The starting design is an antibody Fv set against a haloacid dehalogenase superfamily protein (subfamily IA, variant 3) from Alphaproteobacteria. All structures and binding changes here come from a model's assessment of each predicted interface, not from measurement.

Target: MTIKAVLWDMDGTLADSEHIAVEALRLAMVEAGLQVPDDLYETVVGCAADDLYHRFVRDLGLSLPPVVWEQRKHAGYFAAIGGLRGFEDALATWRRFEAAGIAQAVVSNSDRMIVDANLRAIGLSRPGLISVSRNDLRQGKPAAEGYLRALWLLDCTPDQAVVVEDSASGAAAGLAAGIRTVFVPHATVAAPAGVEALTDMAALERLVLP

Starting design: VH: QVQLQESGPGLVKPSETLSLTCTVSGFINEDHDYHWVRQAPGKGLEWLGVIDYTGDTEYNTPFTSRLTISVDTSKNQFSLKLSSVTAADTAVYYCARPSGSSILHWGQGTLVTVSS VL: EIVLTQSPDFQSVTPKEKVTITCRASQSVFIFLHWYQQKPDQSPKLLIKHIYKLQSGIPSRFSGSGSGTDFTLTINSLEAEDAATYYCQQVFKHPETFGQGTKLEIK

Predicted structure:
Amino acid sequence: MTIKAVLWDMDGTLADSEHIAVEALRLAMVEAGLQVPDDLYETVVGCAADDLYHRFVRDLGLSLPPVVWEQRKHAGYFAAIGGLRGFEDALATWRRFEAAGIAQAVVSNSDRMIVDANLRAIGLSRPGLISVSRNDLRQGKPAAEGYLRALWLLDCTPDQAVVVEDSASGAAAGLAAGIRTVFVPHATVAAPAGVEALTDMAALERLVLP
Amino acid sequence: QVQLQESGPGLVKPSETLSLTCTVSGFINEDHDYHWVRQAPGKGLEWLGVIDYTGDTEYNTPFTSRLTISVDTSKNQFSLKLSSVTAADTAVYYCARPSGSSILHWGQGTLVTVSS
Amino acid sequence: EIVLTQSPDFQSVTPKEKVTITCRASQSVFIFLHWYQQKPDQSPKLLIKHIYKLQSGIPSRFSGSGSGTDFTLTINSLEAEDAATYYCQQVFKHPETFGQGTKLEIK
């Protein structure tokens, strides 16, 4: 069975963006006059954005409406984006697939502005690059919609593609779409059932390239 | 521009092996998978299986024990063998190549009759 | 395996009438459903890709709709040349499967 397409998650898979997101949060907290804990990274790792907003309202006195808070976080992200780097092994694999004519798309729960900025910052932005952002979807990961939309745009069937992920919700989206789903070697959580954990990026290359 | 043409015997005796070849006017390469589909007289279309240029195959479940699909990239051909045939295997056999997710290029079809 | 069930199996129709053919999948196939037309003694011909994308050269009287498990092919003003058998196909999951076919004849 020939793989014709690779569908990539962005954050934690291609873009090493967690520290940028934490710095964006810190900047937004400072601008809002909130006390920033010394252990901010440890405090927020793994938390959903909605849960963090409610915790900050309750525990730190955040008084901004949700829309204004999101705008401040976006502004902080763009202020910090100069520090964004890609995962070099994953980027090298992307370039090998590109040189071999493998179709590629990015599927992310991040909004359009963040997706475009991240892809530019890590050197993947090109005319005709297919990316699916949260804004393109009614339902984000773990729903299948994002990966199914990527298949449609690439004119591939699920058996012709592989999903590359680092998160449980993203892996669930790949499996729900009926697509073979693999975890990057730098993932910080264990691969869920039904998901192949790669030992290195060369394993993905052997899977995709004959 | 791409053409597919089925060839092989039109008559096969029961219990013997049905053998067909599809010749592709272009190259068999990594860009395409190649399918076999059949249609019994007066009946609907039945997907038999698919092969890629490396020889990797998938077969429809009822045929996994009797069906072999193979490819010869040096001759731009792929083939079908169906063993232990009965009258129920009488059909028009099509080879096909998709364009993306859908079958766009079909061979002309060849009738194979299983009769003593 | 995903079973596609078409309805009706057969329909005798008058030119200029609107014709509706349905296809129901035993589980969701999302957008991965195609429609084919087959005239007597001919190979199948792709009409509609991904539920509703009309193929080049196919008359605009043909349209497709639906989602998930329930799909419809519509011919808005039937022409005599549309007498044929119509098949839906899913390509979401192997084995790929076809509906049993719907034969249209002109009265």
């Amino acid at each position: 069975m020939t793989i014709k397409a690779v569908l990539w998650d962005m954050d934690g898979t291609l873009a090493d963006s967690e520290h940028i997101a934490v710095e964006a949060l810190r900047l937004a907290m400072v601008e809002a006059g909130l006390q920033v804990p010394d252990d901010l990274y440890e405090t927020v790792v793994g938390c959903a954005a909605d849960d963090l907003y409610h915790r900050f309202v309750r525990d730190l006195g955040l008084s901004l409406p949700p829309v204004v808070w999101e705008q401040r976080k976006h502004a902080g992200y763009f202020a910090a984006i100069g520090g964004l780097r890609g995962f070099e092994d994953a980027l090298a694999t992307w370039r090998r697939f590109e040189a071999a004519g493998i179709a590629q798309a990015v599927v992310s729960n991040s909004d359009r502005m963040i997706v475009d900025a991240n892809l530019r910052a890590i050197g993947l932005s090109r005319p005709g690059l297919i990316s699916v952002s949260r804004n393109d979807l009614r339902q984000g990961k773990p729903a299948a919609e994002g990966y199914l939309r990527a298949l449609w745009l690439l004119d591939c069937t699920p058996d012709q593609a592989v999903v590359v992920e680092d998160s449980a919700s993203g892996a669930a989206a790949g499996l729900a779409a009926g697509i073979r789903t693999v975890f990057v070697p730098h993932a910080t959580v264990a691969a869920p059932a039904g998901v192949e954990a790669l030992t290195d990026m060369a394993a993905l290359e052997r899977l995709v390239l004959p | 521009q791409v053409q597919l043409q089925e060839s092989g015997p039109g008559l096969v005796k029961p219990s013997e092996t049905l053998s067909l070849t599809c010749t592709v006017s272009g190259f068999i390469n990594e860009d395409h998978d190649y399918h076999w589909v059949r249609q019994a007289p007066g009946k609907g279309l039945e997907w038999l299986g698919v092969i890629d240029y490396t020889g990797d195959t998938e077969y429809n479940t009822p045929f996994t024990s009797r069906l072999t699909i193979s490819v010869d990239t040096s001759k731009n051909q792929f083939s079908l063998k169906l063993s232990s045939v009965t009258a129920a295997d009488t059909a028009v056999y099509y080879c096909a190549r998709p364009s993306g997710s859908s079958i766009l290029h079909w061979g002309q079809g060849t009738l194979v009759t299983v009769s003593s | 395996e995903i079973v596609l069930t078409q309805s009706p199996d057969f329909q005798s129709v008058t030119p200029k009438e609107k014709v509706t053919i349905t296809c129901r999948a035993s589980q969701s196939v999302f957008i991965f459903l195609h429609w084919y037309q087959q005239k007597p003694d001919q190979s199948p011909k792709l009409l509609i890709k991904h539920i509703y994308k009309l193929q080049s050269g196919i008359p605009s009287r043909f349209s497709g709709s639906g989602s998930g498990t329930d799909f419809t092919l519509t011919i808005n003003s039937l022409e005599a040349e549309d007498a044929a058998t119509y098949y839906c196909q899913q390509v979401f999951k192997h084995p790929e499967t076809f509906g049993q076919g719907t034969k249209l004849e002109i009265k």

Numbering runs sequentially along each chain. Antibody residues are marked heavy or light, and the rest belong to the target.

The heavy chain holds the target's N-terminus, with acidic CDR-H2 residues around Met1 and Thr2. The light chain lays hydrophobic side chains across a largely helical patch that includes Leu148, Leu151, Trp152 and Pro158. Both chains reach Asp155, through a hydrogen bond from heavy Ser101 and a salt bridge from light Lys49.

## Heavy Asp52→Gly

Heavy Asp52→Gly sharply weakens predicted binding. The aspartate rests against Met1 and Thr2, hydrogen-bonding to both the backbone and side chain of Thr2. Glycine has no side chain to do this, which may be why the mutant cannot be placed reliably.

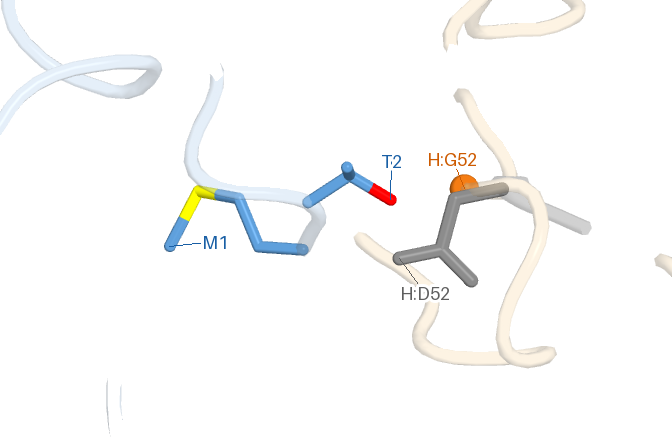
Heavy Asp52→Gly overlaid on the starting pose by Met1 and Thr2, with old in gray, new in orange and target residues in blue. Only one of the repeated predictions is pictured each time, with dashes for its possible hydrogen bonds; some don't hold up in repeat predictions, and the text doesn't count them.

## Heavy Asp52→Leu + heavy Ser99→Asn + light Phe32→Tyr

Should the binder carry these substitutions, its expected affinity falls steeply. Leucine cannot make the hydrogen bonds to Thr2, and tyrosine brings a hydroxyl to a ring lying against Leu148, Leu151 and Pro158. Heavy Ser99 only grazes Asp155. With no trustworthy mutant structure, the blame cannot be divided.

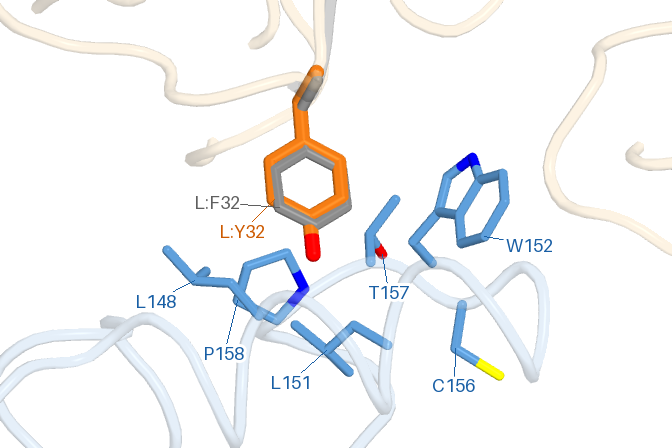
Light Phe32→Tyr overlaid on the starting pose near Leu148, Leu151 and Pro158.

## Light Phe30→Leu

Carrying light Phe30→Leu, the binder is predicted to attach far less firmly. The original CDR-L1 ring leans on Leu148. Leucine is also hydrophobic, so ring size or shape probably matters, although its own placement is uncertain.

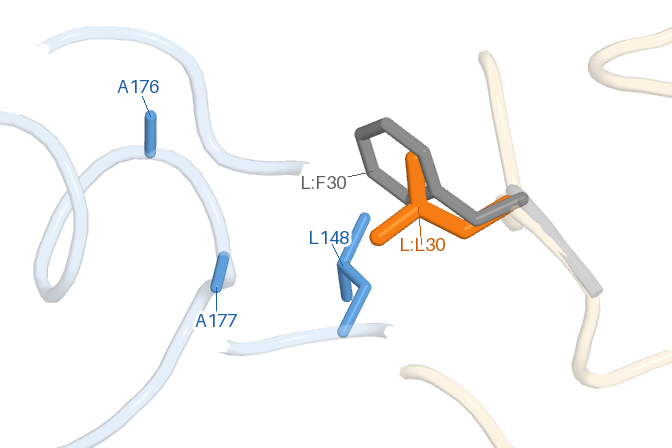
Light Phe30→Leu overlaid on the starting pose near Leu148, Ala176 and Ala177.

## Light Ile31→Arg + light Lys49→Ser + light Phe92→Leu

This combination may render the binder much less potent, according to the model. Beforehand, light Ile31 touches Trp152, light Lys49 pairs with Asp155, and light Phe92 covers Pro158 and Ala177. No dependable pose emerges afterward. Losing the salt bridge and disturbing the hydrophobic contacts are both plausible causes.

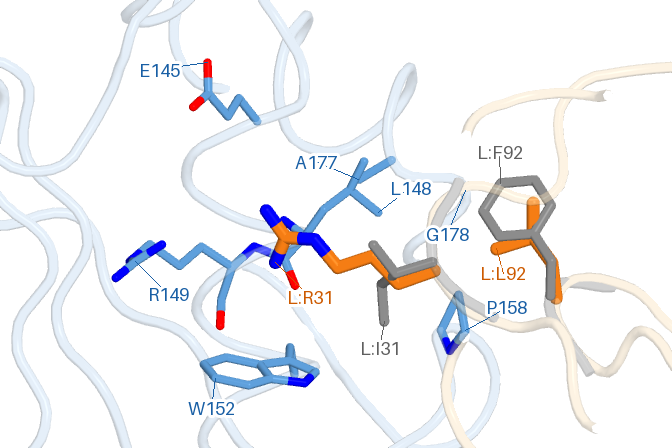
Light Ile31→Arg and light Phe92→Leu overlaid on the starting pose near Trp152, Pro158 and Ala177.

## Heavy Tyr53→Phe + light Phe32→Val

With this pair, computed affinity worsens greatly. Heavy Tyr53 only brushes Thr2 and Pro210, while light Phe32 spans Leu148, Leu151 and Pro158. Valine is probably too short for that job, but the mutant's geometry is unresolved and neither substitution is tested alone.

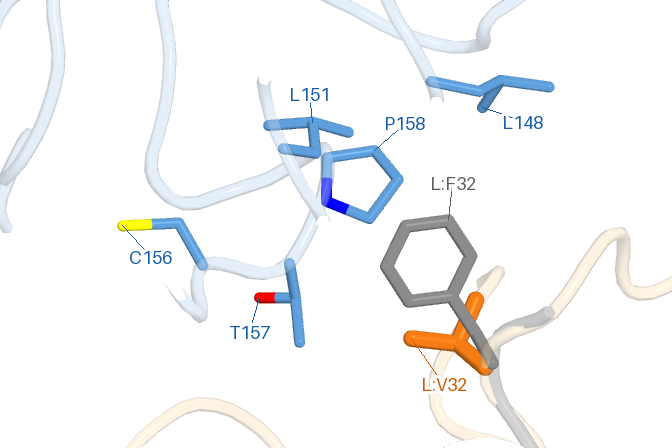
Light Phe32→Val overlaid on the starting pose near Leu148, Leu151 and Pro158.

## Heavy Gly100→His

If heavy Gly100→His is introduced, the target is expected to find the binder a much looser partner. This CDR-H3 glycine sits just within reach of Asp155 and Gln160. A ring could crowd the loop or alter its shape, though the model offers no firm arrangement to check.

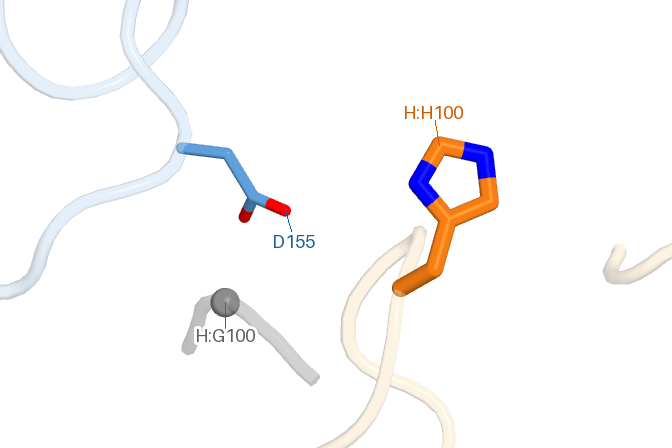
Heavy Gly100→His overlaid on the starting pose beside Asp155.

## Light Ile31→Phe

Light Ile31→Phe strengthens predicted binding, and this mutant replaces the start as the best design so far. Isoleucine contacts Trp152, whereas phenylalanine settles against Leu148. The ring may fit this hydrophobic helix face better than a branched side chain does.

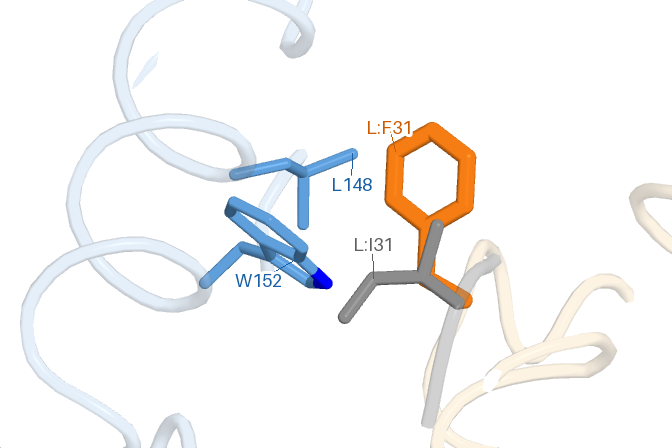
Light Ile31→Phe beside Leu148 and Trp152.

## Light Phe31→Pro + light Tyr52→Ser

Should the binder carry this pair, its modelled affinity holds roughly steady, and neither substitution is kept. Proline contacts Trp152 instead of Leu148, and light Phe30 also lets go of Leu148. Light position 52 makes no lasting contact either way. The contacts do not explain the tie, but light position 31 apparently need not be aromatic.

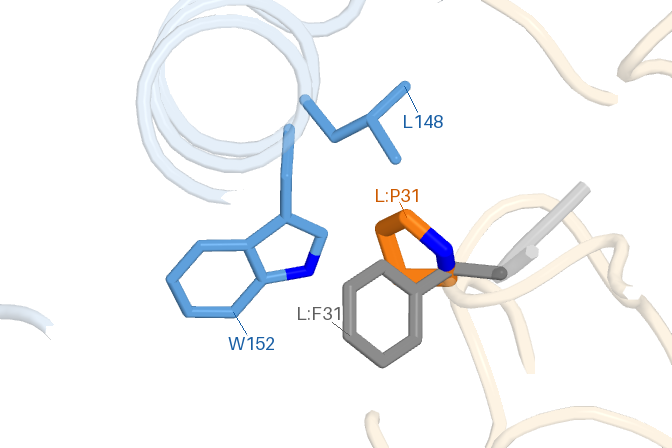
Light Phe31→Pro beside Leu148 and Trp152.

## Light Phe31→Tyr + light Glu96→Arg

Carrying these substitutions, the binder is predicted to attach more firmly, and both go forward. Tyrosine keeps the Leu148 contact and adds Trp152. In CDR-L3, glutamate has no steady partner, but arginine hydrogen-bonds to Thr157 and forms a salt bridge with Asp159. A positive charge makes sense near that acid, though either substitution could supply the gain.

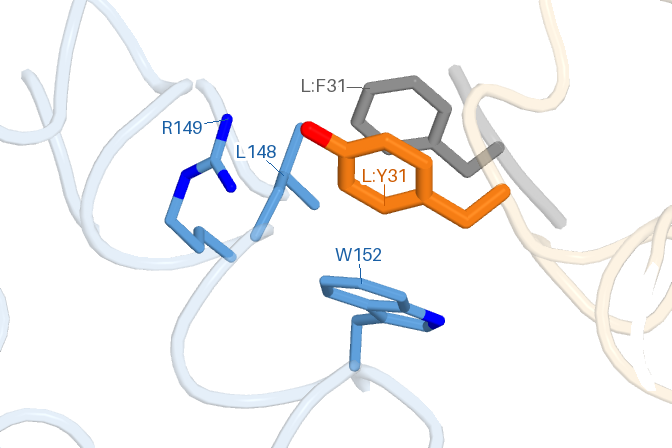
Light Phe31→Tyr near Leu148, Arg149 and Trp152.

## Heavy Gly100→Arg

Heavy Gly100→Arg is expected to make the binder less potent than the best design so far, and it is dropped. Where glycine makes only glancing contact, arginine lies against Asp155 and hydrogen-bonds to the Leu154 backbone. Those added contacts do not explain a loss. Since histidine also fares badly, the loop may depend on glycine's small size or flexibility.

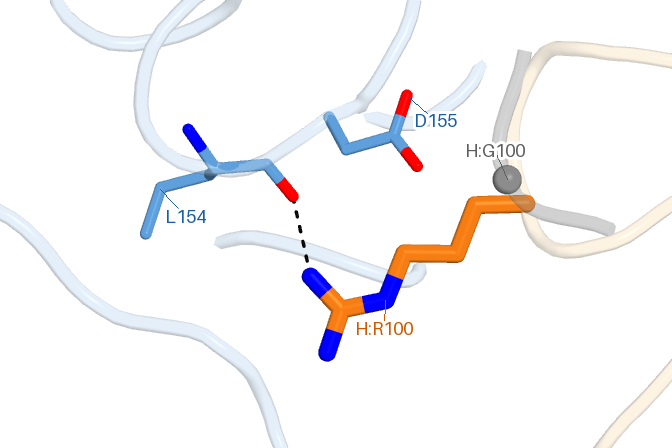
Heavy Gly100→Arg beside Leu154 and Asp155.

## Heavy Glu30→Arg

With heavy Glu30→Arg, computed affinity improves, and the substitution stays. The CDR-H1 glutamate hardly reaches Thr2 and Lys4. Arginine rests on Thr2 and hydrogen-bonds to the backbones of Ile3 and Val208, linking the two ends of the target chain. Its length and ability to donate hydrogen bonds probably suit the carbonyls there.

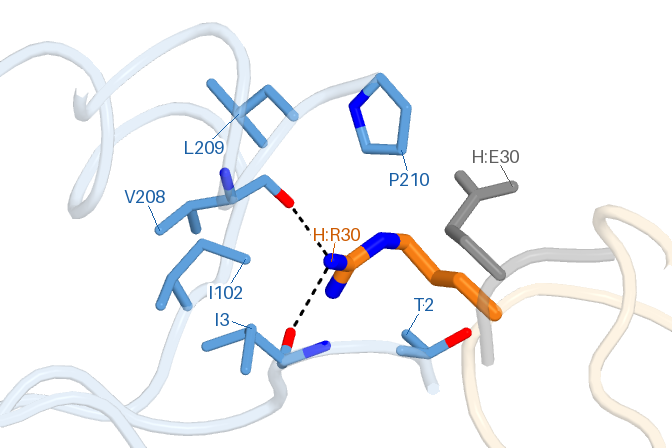
Heavy Glu30→Arg near Thr2, Ile3 and Val208.

## Heavy Pro98→Asn + light Tyr31→Phe + light His94→Phe

If these are introduced together, the target is predicted to find the binder a tighter partner, so all are kept. Light Phe94 gives up histidine's hydrogen bond to Asp159 but still touches that residue and now reaches Met1. Light Phe31 stays against Leu148 and Trp152, without the hydrogen bonds that tyrosine by now makes to their backbones. Heavy Asn98 skims Gln160, where proline has no stable contact.

Elsewhere, the heavy Gly100 backbone bonds to Gln160, and heavy Ser101 and light Lys49 engage Asp155 more fully, while heavy Asp31 loses its backbone bond to Lys4. The gain could reflect new packing, a resettled CDR-H3, or both.

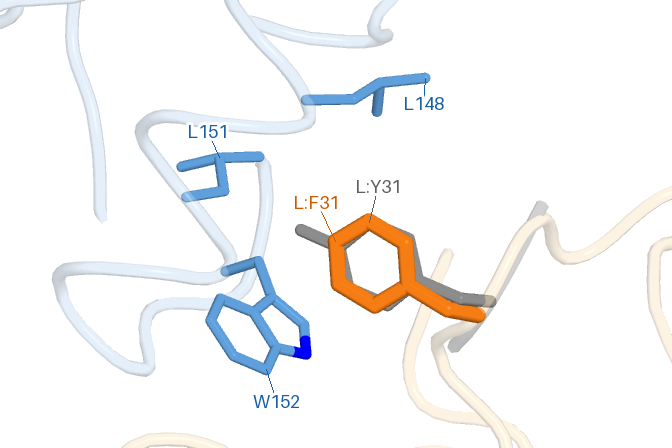
Light Tyr31→Phe near Leu148, Leu151 and Trp152.

## Heavy Asp33→Ser + heavy Ser101→Thr

This pair leaves predicted binding about as it is and is not carried forward. Heavy Ser33 loses aspartate's salt bridge to Lys4 and most of its contact with Met1. Heavy Thr101 trades hydrogen bonds to Asp155 for packing along Asp155, Cys156 and Thr157. Heavy Asp31 regains its bond to Lys4, while light Lys49 and light His50 stop packing against Asp155. Gains and losses may cancel.

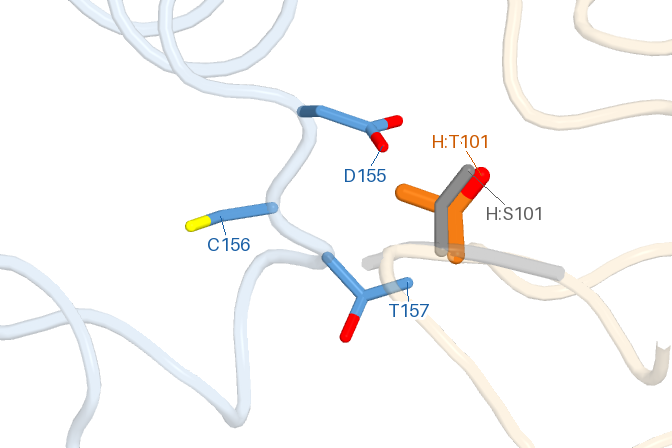
Heavy Ser101→Thr beside Asp155, Cys156 and Thr157.

## Heavy Ile28→Phe

Should the binder carry heavy Ile28→Phe, its expected affinity barely moves, so isoleucine stays. Neither side chain holds a contact with the target. Heavy Arg30 newly touches Ile102 and light Lys53 meets Trp152, without evident benefit.

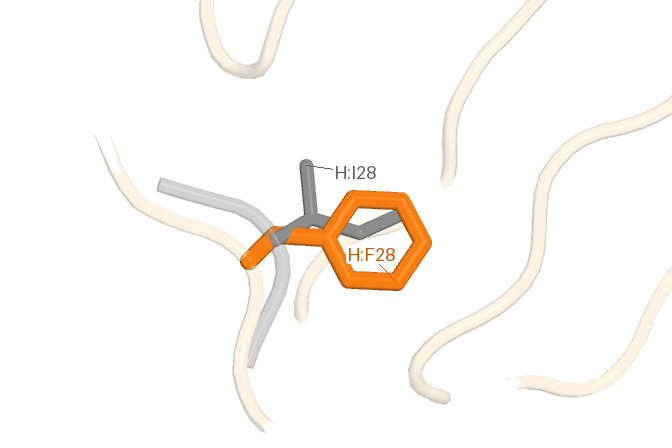
Heavy Ile28→Phe, with no target residue close enough to draw.

## The resulting design

The best design overall comes from the heavy Pro98→Asn + light Tyr31→Phe + light His94→Phe mutant. Relative to the start, it carries heavy Glu30→Arg + heavy Pro98→Asn + light Ile31→Phe + light His94→Phe + light Glu96→Arg. Its predicted binding is far better, and its interface is modelled with confidence.

Final design: VH: QVQLQESGPGLVKPSETLSLTCTVSGFINRDHDYHWVRQAPGKGLEWLGVIDYTGDTEYNTPFTSRLTISVDTSKNQFSLKLSSVTAADTAVYYCARNSGSSILHWGQGTLVTVSS VL: EIVLTQSPDFQSVTPKEKVTITCRASQSVFFFLHWYQQKPDQSPKLLIKHIYKLQSGIPSRFSGSGSGTDFTLTINSLEAEDAATYYCQQVFKFPRTFGQGTKLEIK

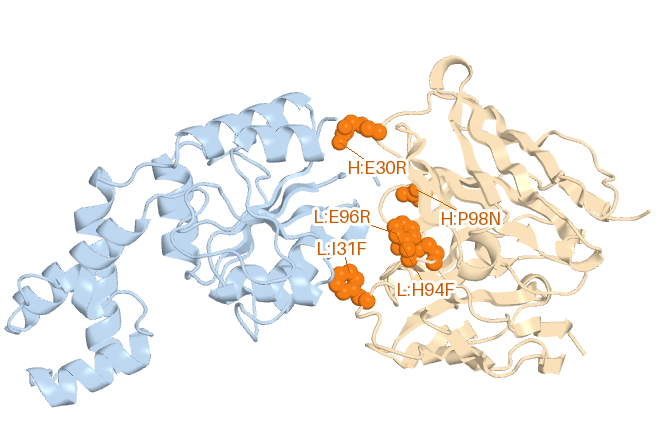
The final complex, with the target pale blue, the binder pale orange and side chains that differ from the start as orange spheres.

Against this target, the predictions favor hydrophobic rings over the patch around Leu148, Trp152 and Pro158: phenylalanine at light positions 30, 31, 32 and 92, with some latitude at light 31. Around that patch they favor matched polar groups, with heavy Asp52 at Thr2, heavy Arg30 at the backbone near both termini, and light Lys49 at Asp155. Light Arg96 and light Phe94 appear to suit the Asp159 region, though each arrives alongside other substitutions.

The predictions argue against removing heavy Asp52, shrinking light Phe30 or putting a bulky residue at heavy Gly100. Combinations that disturb light Phe32, light Lys49 or light Phe92 are also best avoided.